How does a small protein grip a helical surface where leucines and other nonpolar side chains lie among arginines and glutamates? Covering nonpolar groups is favorable, but taking a charge out of water costs energy unless it finds a partner. The target here is a histidine kinase from Burkholderia pseudomallei, possibly just one domain of it, and the binder is a 64-residue minibinder. All structures and outcomes come from computation, with no experiment behind them.

Target sequence: MQSLIERDPARASTMLDSLNRYLRASLGRTRKAASTLGEELELIEALLQIASIRLGERLRYAIDVPAPLRELAFSPLLLQPLVENALLHGIEPSLDGGEIRVCGRRNGKLLELSVIDTGVGLGNGETRLHGGVGLANVVARLKSLYGARGRLSVGATAGATRGVTAALQIPID

Starting binder: MDSPLFDKEDFRGLLAFMRNPGDERSYEDYRDFLQRRASNDALSDRRREFLRRILRQLEEARNQ

In silico complex, binder last:
Amino acid sequence: MQSLIERDPARASTMLDSLNRYLRASLGRTRKAASTLGEELELIEALLQIASIRLGERLRYAIDVPAPLRELAFSPLLLQPLVENALLHGIEPSLDGGEIRVCGRRNGKLLELSVIDTGVGLGNGETRLHGGVGLANVVARLKSLYGARGRLSVGATAGATRGVTAALQIPID
Amino acid sequence: MDSPLFDKEDFRGLLAFMRNPGDERSYEDYRDFLQRRASNDALSDRRREFLRRILRQLEEARNQ
């Protein structure tokens, strides 16, 4: 049995609004030379809202990135694939669903971003570690943009019995 | 029997498009995907209309 969204006109309207915002922002970015972390987070929040409307109680999310970091220059399609992986490989396979949390902090000369999910962990882990085409593309983009200074890590969340943390480390300078 | 307006397959289609939104082929593939699903007689009228509304939004966002 799929979602009951079609029985709730307000949820259908909200989903259409979220889709419109996501499509306009995403297609508008193809005309820009640069973007910021804040702009990328707006797209990610719209994507998470669409997913939350579809999954209902099975998905909760939070974005915890301090406002000063949102002004930093940031390449598109580095963070979004980590969120997609959390959705597709963490939350979707979990019967009870879970939470996705996007966190950011500055650590000296590094921007650290993480996507933490409480879904299925690395127990069947090749897909999540492998990440399919999405994570391979992130690794390739990081190497192209930053050489050895850009890093992606994916692993079981420290101190937790379930879930995965995927983290980016990017030089600020 | 009710069916969802935006099921898992629809969501995966959106995600595939959003990985390469500036790519003309990705746009055409997603547009064609929506057109085929909106014309699928196995889907309810409400669901086909919802998909057609998404298709209009995609085309409008493309032209903005």
């Amino acid at each position: 049995m799929q979602s009951l969204i079609e029985r709730d006109p307000a949820r259908a309207s909200t989903m259409l609004d979220s889709l419109n915002r996501y499509l306009r922002a995403s297609l508008g970015r193809t005309r820009k030379a640069a973007s910021t972390l804040g702009e990328e987070l707006e797209l990610i929040e719209a994507l998470l809202q669409i997913a939350s409307i579809r999954l209902g109680e099975r998905l909760r999310y939070a974005i915890d990135v301090p406002a000063p970091l949102r002004e930093l220059a940031f390449s598109p399609l580095l963070l979004q694939p980590l969120v997609e992986n959390a959705l597709l490989h963490g939350i979707e396979p979990s019967l009870d669903g879970g939470e996705i949390r996007v966190c950011g902090r500055r650590n000296g000369k590094l921007l650290e971003l993480s996507v933490i999910d409480t879904g299925v962990g690395l127990g069947n882990g090749e897909t999540r570690l492998h990440g399919g085409v999405g994570l391979a593309n992130v690794v390739a983009r990081l190497k192209s943009l930053y050489g050895a200074r850009g890093r992606l890590s994916v692993g079981a969340t420290a101190g937790a019995t379930r879930g995965v943390t995927a983290a980016l480390q990017i030089p600020i300078d | 029997m009710d069916s969802p307006l935006f099921d898992k397959e629809d969501f995966r289609g959106l995600l595939a498009f959003m990985r390469n939104p500036g790519d003309e082929r990705s746009y055409e593939d997603y547009r064609d995907f929506l057109q085929r699903r909106a014309s699928n007689d196995a889907l309810s009228d409400r669901r086909r209309e919802f998909l057609r509304r998404i298709l209009r939004q995609l085309e409008e966002a493309r032209n903005q």

Each variant carries one mutation in the binder and is compared with the baseline, the best design up to that point.

What does K8V do in the binder's first helix, where the lysine only grazes target R54 and E92? The variant scores about level with the baseline and is set aside. Valine packs against target E92, but binder M18 loses a backbone hydrogen bond to target Q80, so gains and losses may cancel.

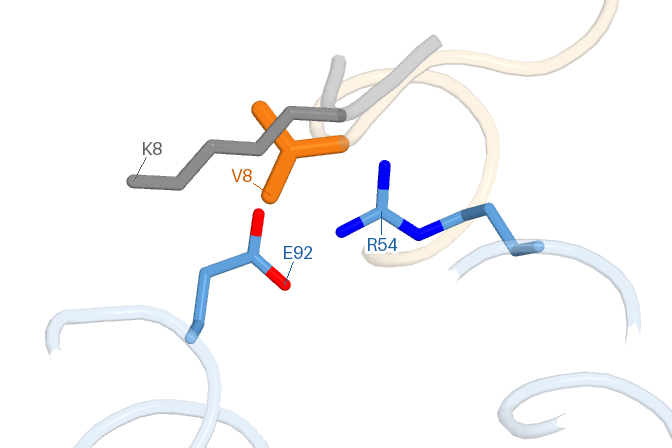
K8V beside target R54 and E92, with the old side chain in gray, the new one in orange and target residues in blue. Each close-up shows one of several predicted models, with close polar atoms joined by dashes; only those that persist from model to model count as bonds in the text.

How does K8Y fare in place of that same loosely held lysine? Predicted affinity is essentially unchanged, and lysine stays. The tyrosine rests on both R54 and E92 of the target, so reaching these two residues is evidently not enough for a gain.

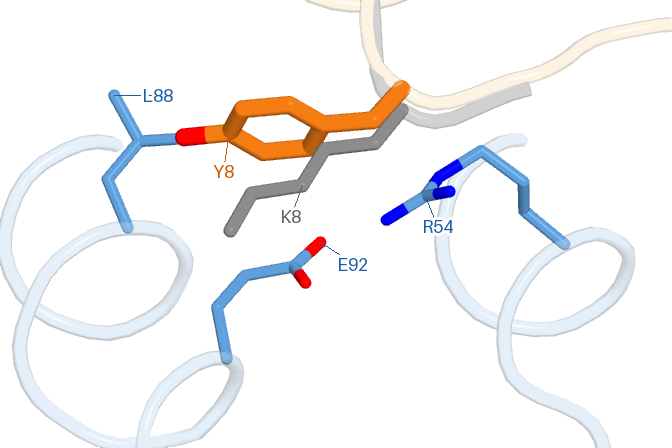
K8Y with target R54, L88 and E92.

Binder L14 lies against target L19, Y22 and I50. What follows from L14F? The score hardly moves, and the baseline keeps its leucine. Phenylalanine meets the same three partners, which suggests that either hydrophobic side chain can serve this patch.

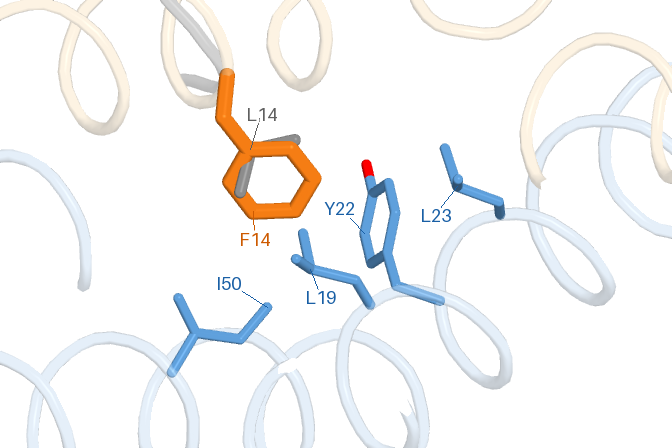
L14F among target L19, Y22, L23 and I50.

What about P21D, in a binder loop where proline brushes target S26, L27 and T30? The variant is predicted to bind about as tightly as the baseline and is not kept. Aspartate makes a backbone hydrogen bond with target T30 and touches L77, while binder L5 and R46 each lose a contact, apparently an even trade.

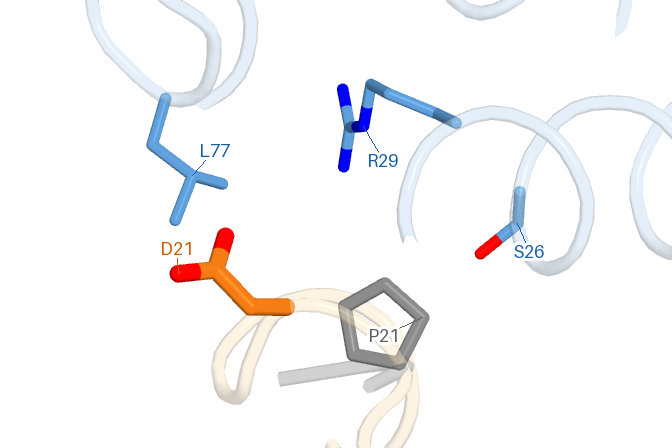
P21D near target S26, R29 and L77.

What happens with K8L, again replacing the lysine that skims target R54 and E92? Predicted affinity rises, and this variant becomes the baseline. Leucine packs on both residues, perhaps covering the carbon stretches of their side chains while leaving the charged tips in water. Valine reaches only one and tyrosine reaches both without benefit, so shape probably matters, though the contacts alone do not settle why leucine scores higher.

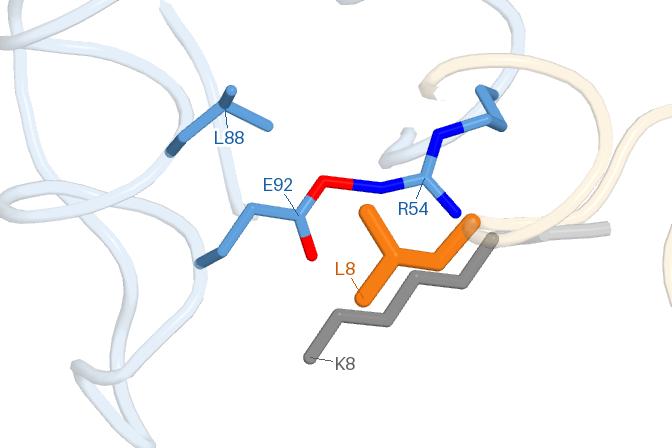
K8L with target R54, L88 and E92.

Binder E49, in the third helix, has no lasting contact with the target. What is the effect of E49A? The two designs score alike, so the baseline stands. Alanine finds no partner either, as expected for a position outside the interface.

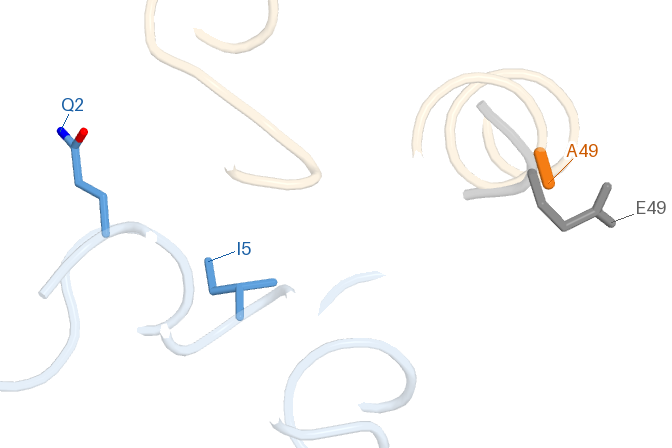
E49A with target Q2 and I5.

Next door, binder F50 sits on target A12, M15 and L16. How does F50K compare? It scores far below the baseline and is dropped. Lysine keeps only target M15, and binder F6 and F11 each lose a hydrophobic contact. A flexible, charged chain is probably a poor substitute for a broad ring on this nonpolar surface.

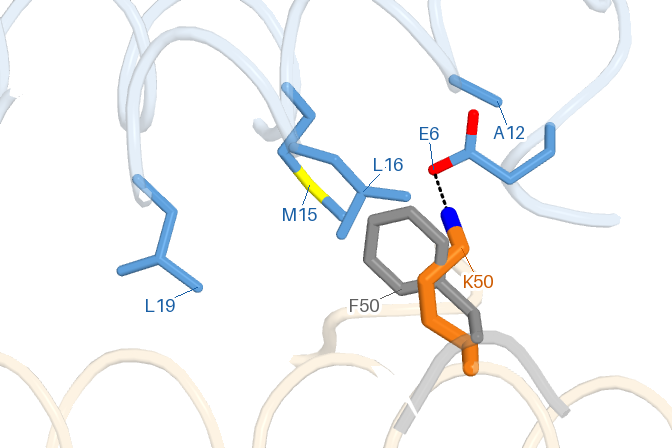
F50K with target A12, M15, L16 and L19.

What does R19K do, given that the binder's arginine forms a salt bridge with target E84? Predicted affinity holds steady, and arginine is retained. Lysine forms the same bridge, so either positive side chain seems adequate.

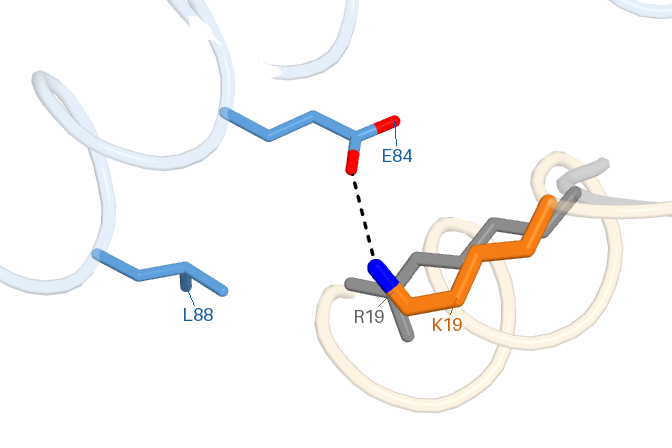
R19K beside target E84 and L88.

Where does E60D lead, starting from a binder glutamate with no stable target partner? There is no appreciable change in score, and the mutation is left behind. Aspartate comes just within reach of target R24, probably too fleetingly for the opposite charges to count.

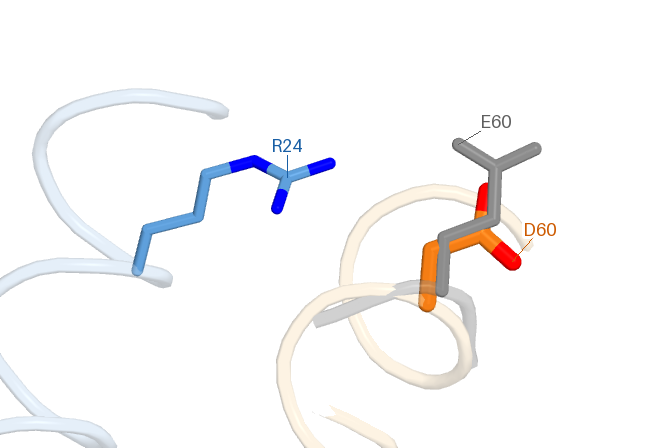
E60D near target R24.

Binder F11 nestles among target L47, I50, A51, L87 and L88. What is the outcome of F11L? The variant scores on a par with the baseline, which keeps phenylalanine. Leucine makes only glancing contact with target L47, R54, L88 and E92, while binder F6 gains a backbone hydrogen bond to target R54. That bond may offset the looser packing, but the contacts do not fully explain the tolerance.

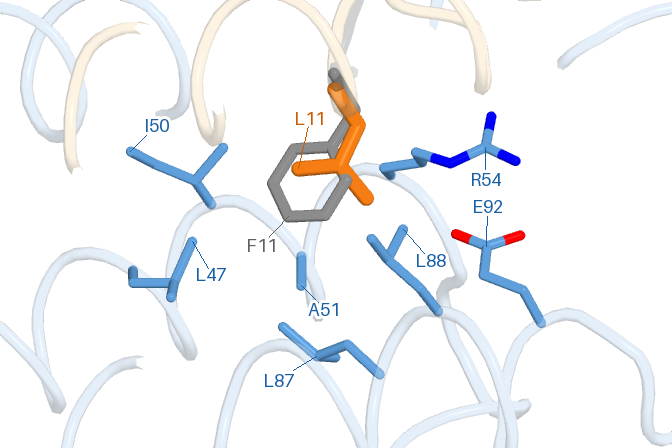
F11L amid target L47, I50, A51, R54, L87, L88 and E92.

In the present baseline, binder L14 leans mainly on target Y22. What does L14Q bring? Predicted affinity falls sharply, and leucine remains. Glutamine still touches that tyrosine, but binder M18, P21 and F50 each lose a contact. Since phenylalanine is tolerated here, the likely trouble is a polar amide placed in largely nonpolar surroundings.

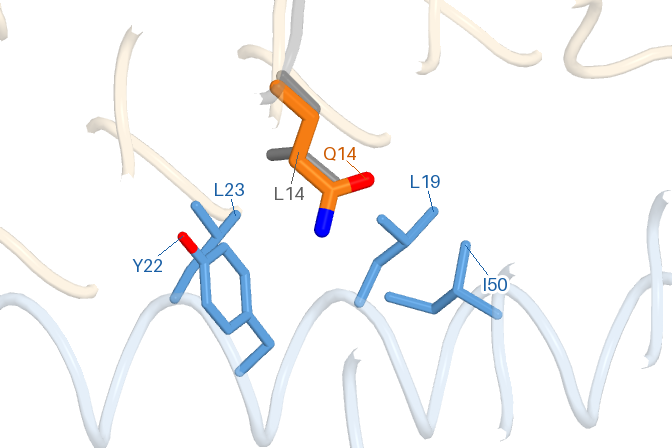
L14Q among target L19, Y22, L23 and I50.

How does R46A turn out, when the binder's arginine has only light contact with target I5 and R7? It neither gains nor loses noticeably and is not adopted. Alanine still grazes target I5, and the long charged side chain appears to contribute little.

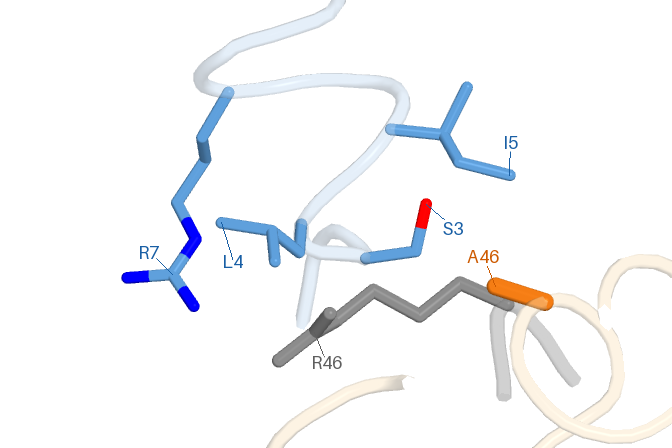
R46A near target S3, L4, I5 and R7.

Binder Q57 packs against target L16 and N20 and hydrogen-bonds to the backbone of that leucine. What comes of Q57L? The variant is predicted to bind more tightly and takes over as the baseline, carrying K8L with it. Leucine keeps both packing partners without the hydrogen bond, and binder A61 regains contact with target L23. An amide can bond to water just as well, so covering target L16 with a nonpolar group may be worth more than the lost bond.

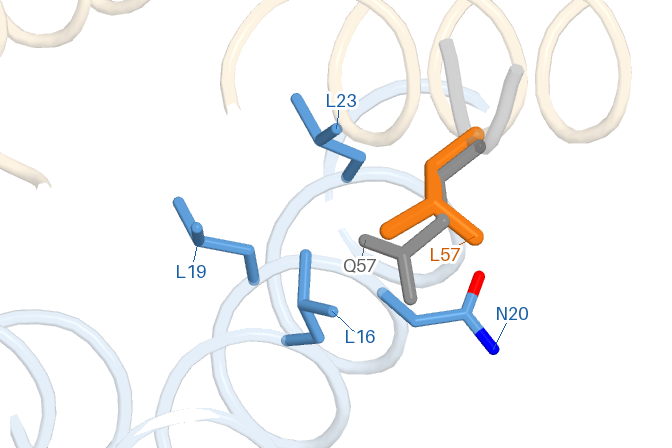
Q57L with target L16, L19, N20 and L23.

Near the binder's N terminus, D2 now sits loosely by target M1 and L4. What does D2N change? Predicted affinity stays about where it was, and so does the aspartate. Asparagine brushes target E6 and R7 instead. These shifting contacts suggest a mobile end whose charge matters little.

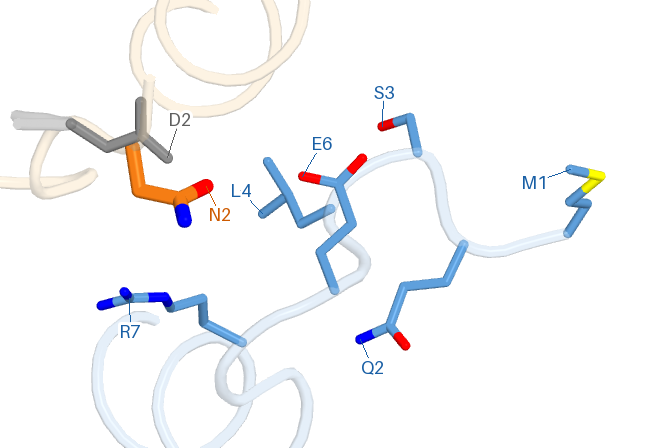
D2N near target M1, L4, E6 and R7.

What does F11E do to the ring's site among target L47, I50, A51, L87 and L88? The variant is predicted to bind far more weakly and is discarded. Glutamate touches only target R54, and binder F6, L8 and R12 lose contacts as well. Leucine is accepted at this position, so the cause is probably the charge, which is costly to bury in a hydrophobic pocket.

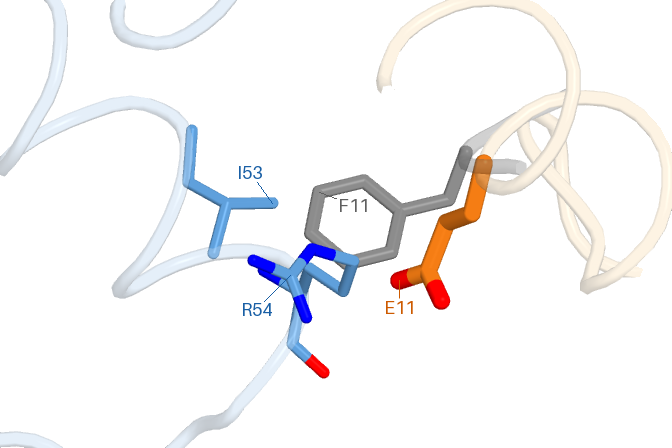
F11E with target I53 and R54, the old binder laid onto the new pose.

Binder M18 rests against target Y22 and S26. How does M18G fare? It scores above the baseline and replaces it, adding to K8L and Q57L. Glycine makes a backbone hydrogen bond with target R29, and binder L14 and F50 pick up target L19 while binder P21 picks up target S26. Although two contacts are lost elsewhere, removing the side chain may let the binder settle closer. Glycine usually destabilizes a helix, so this is probably a matter of local fit.

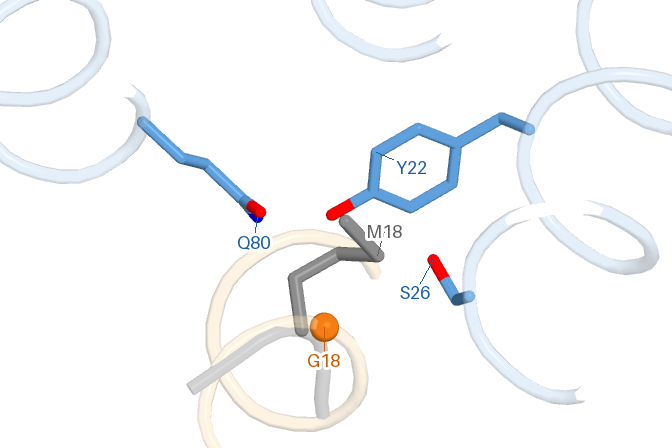
M18G with target Y22, S26 and Q80.

What is the result of L15K, where the binder's leucine packs on target L47, E84 and L88? Predicted affinity drops steeply, and the baseline is unchanged. Lysine hardly reaches target E84 and L88, and binder L14 comes away from target I50. No salt bridge forms despite the nearby glutamate, so nothing seems to repay the lost hydrophobic packing.

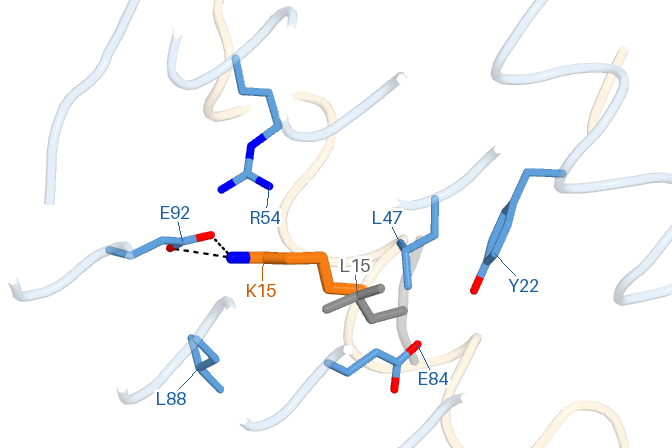
L15K with target Y22, L47, E84 and L88.

Binder F6 reaches from a loop onto target M15, L19 and I50. What happens with F6D? The variant scores below the baseline and is not carried forward. Aspartate holds no steady contact, and binder L8 loses target R54. A short carboxylate presumably prefers water and leaves the nonpolar patch uncovered.

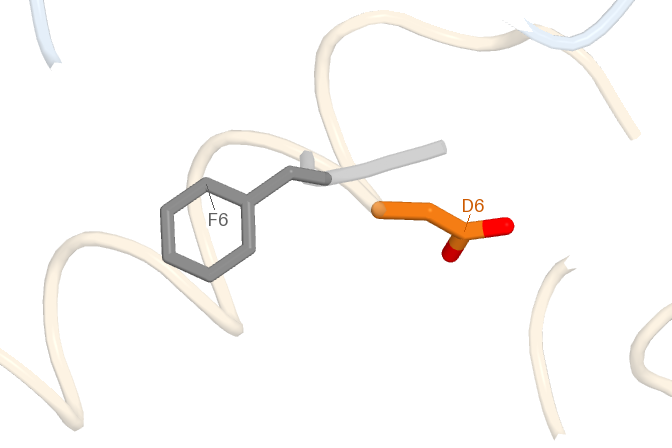
F6D with the old binder laid onto the new pose and no target residue close enough to be drawn.

How does L14W compare with the leucine, which again contacts target L19, Y22 and I50? It is predicted to bind much more weakly, so leucine stays. Tryptophan keeps all three partners and adds target L47, but binder G18 and Q64 lose their hydrogen bonds to target R29 and R24. Given that phenylalanine fits, the larger indole probably props the two proteins apart.

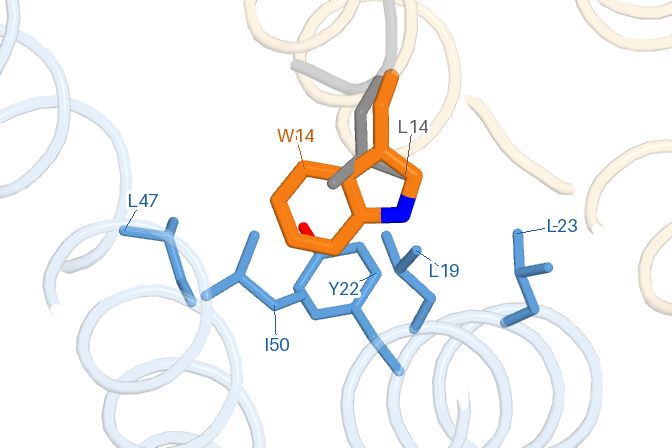
L14W among target L19, Y22, L23, L47 and I50.

The best design overall is K8L/M18G/Q57L, which scores far above the starting binder and has a confidently predicted interface.

Final binder: MDSPLFDLEDFRGLLAFGRNPGDERSYEDYRDFLQRRASNDALSDRRREFLRRILRLLEEARNQ

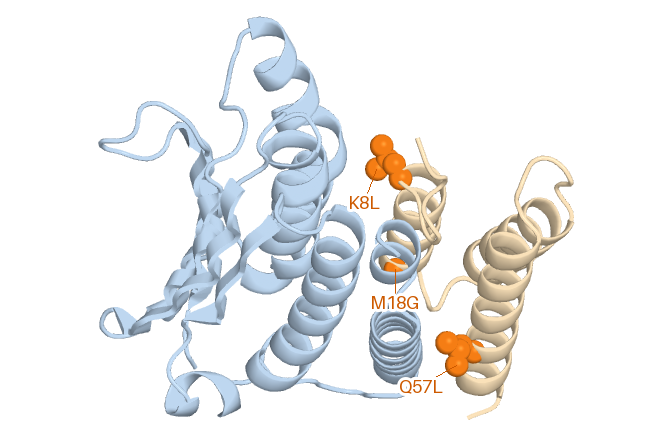
The whole final complex, with the target in pale blue, the binder in pale orange and the side chains that differ from the start as orange spheres.

What, then, does this target want? The predictions favor a hydrophobic core formed by binder F6, F11, L14, L15 and F50, covering target M15, L16, L19, Y22, L47, I50 and L88. Binder position 11 accepts phenylalanine or leucine, and so does position 14, where tryptophan appears too large. Around that core they favor leucine at binder positions 8 and 57, glycine at 18 for a close backbone approach, and arginine or lysine at 19 opposite target E84. The substitutions tried at binder positions 2, 21, 46, 49 and 60 make little difference. The main thing to avoid is a charged or polar side chain in the core, where every one tried lowers predicted affinity, even with an opposite charge on the target nearby.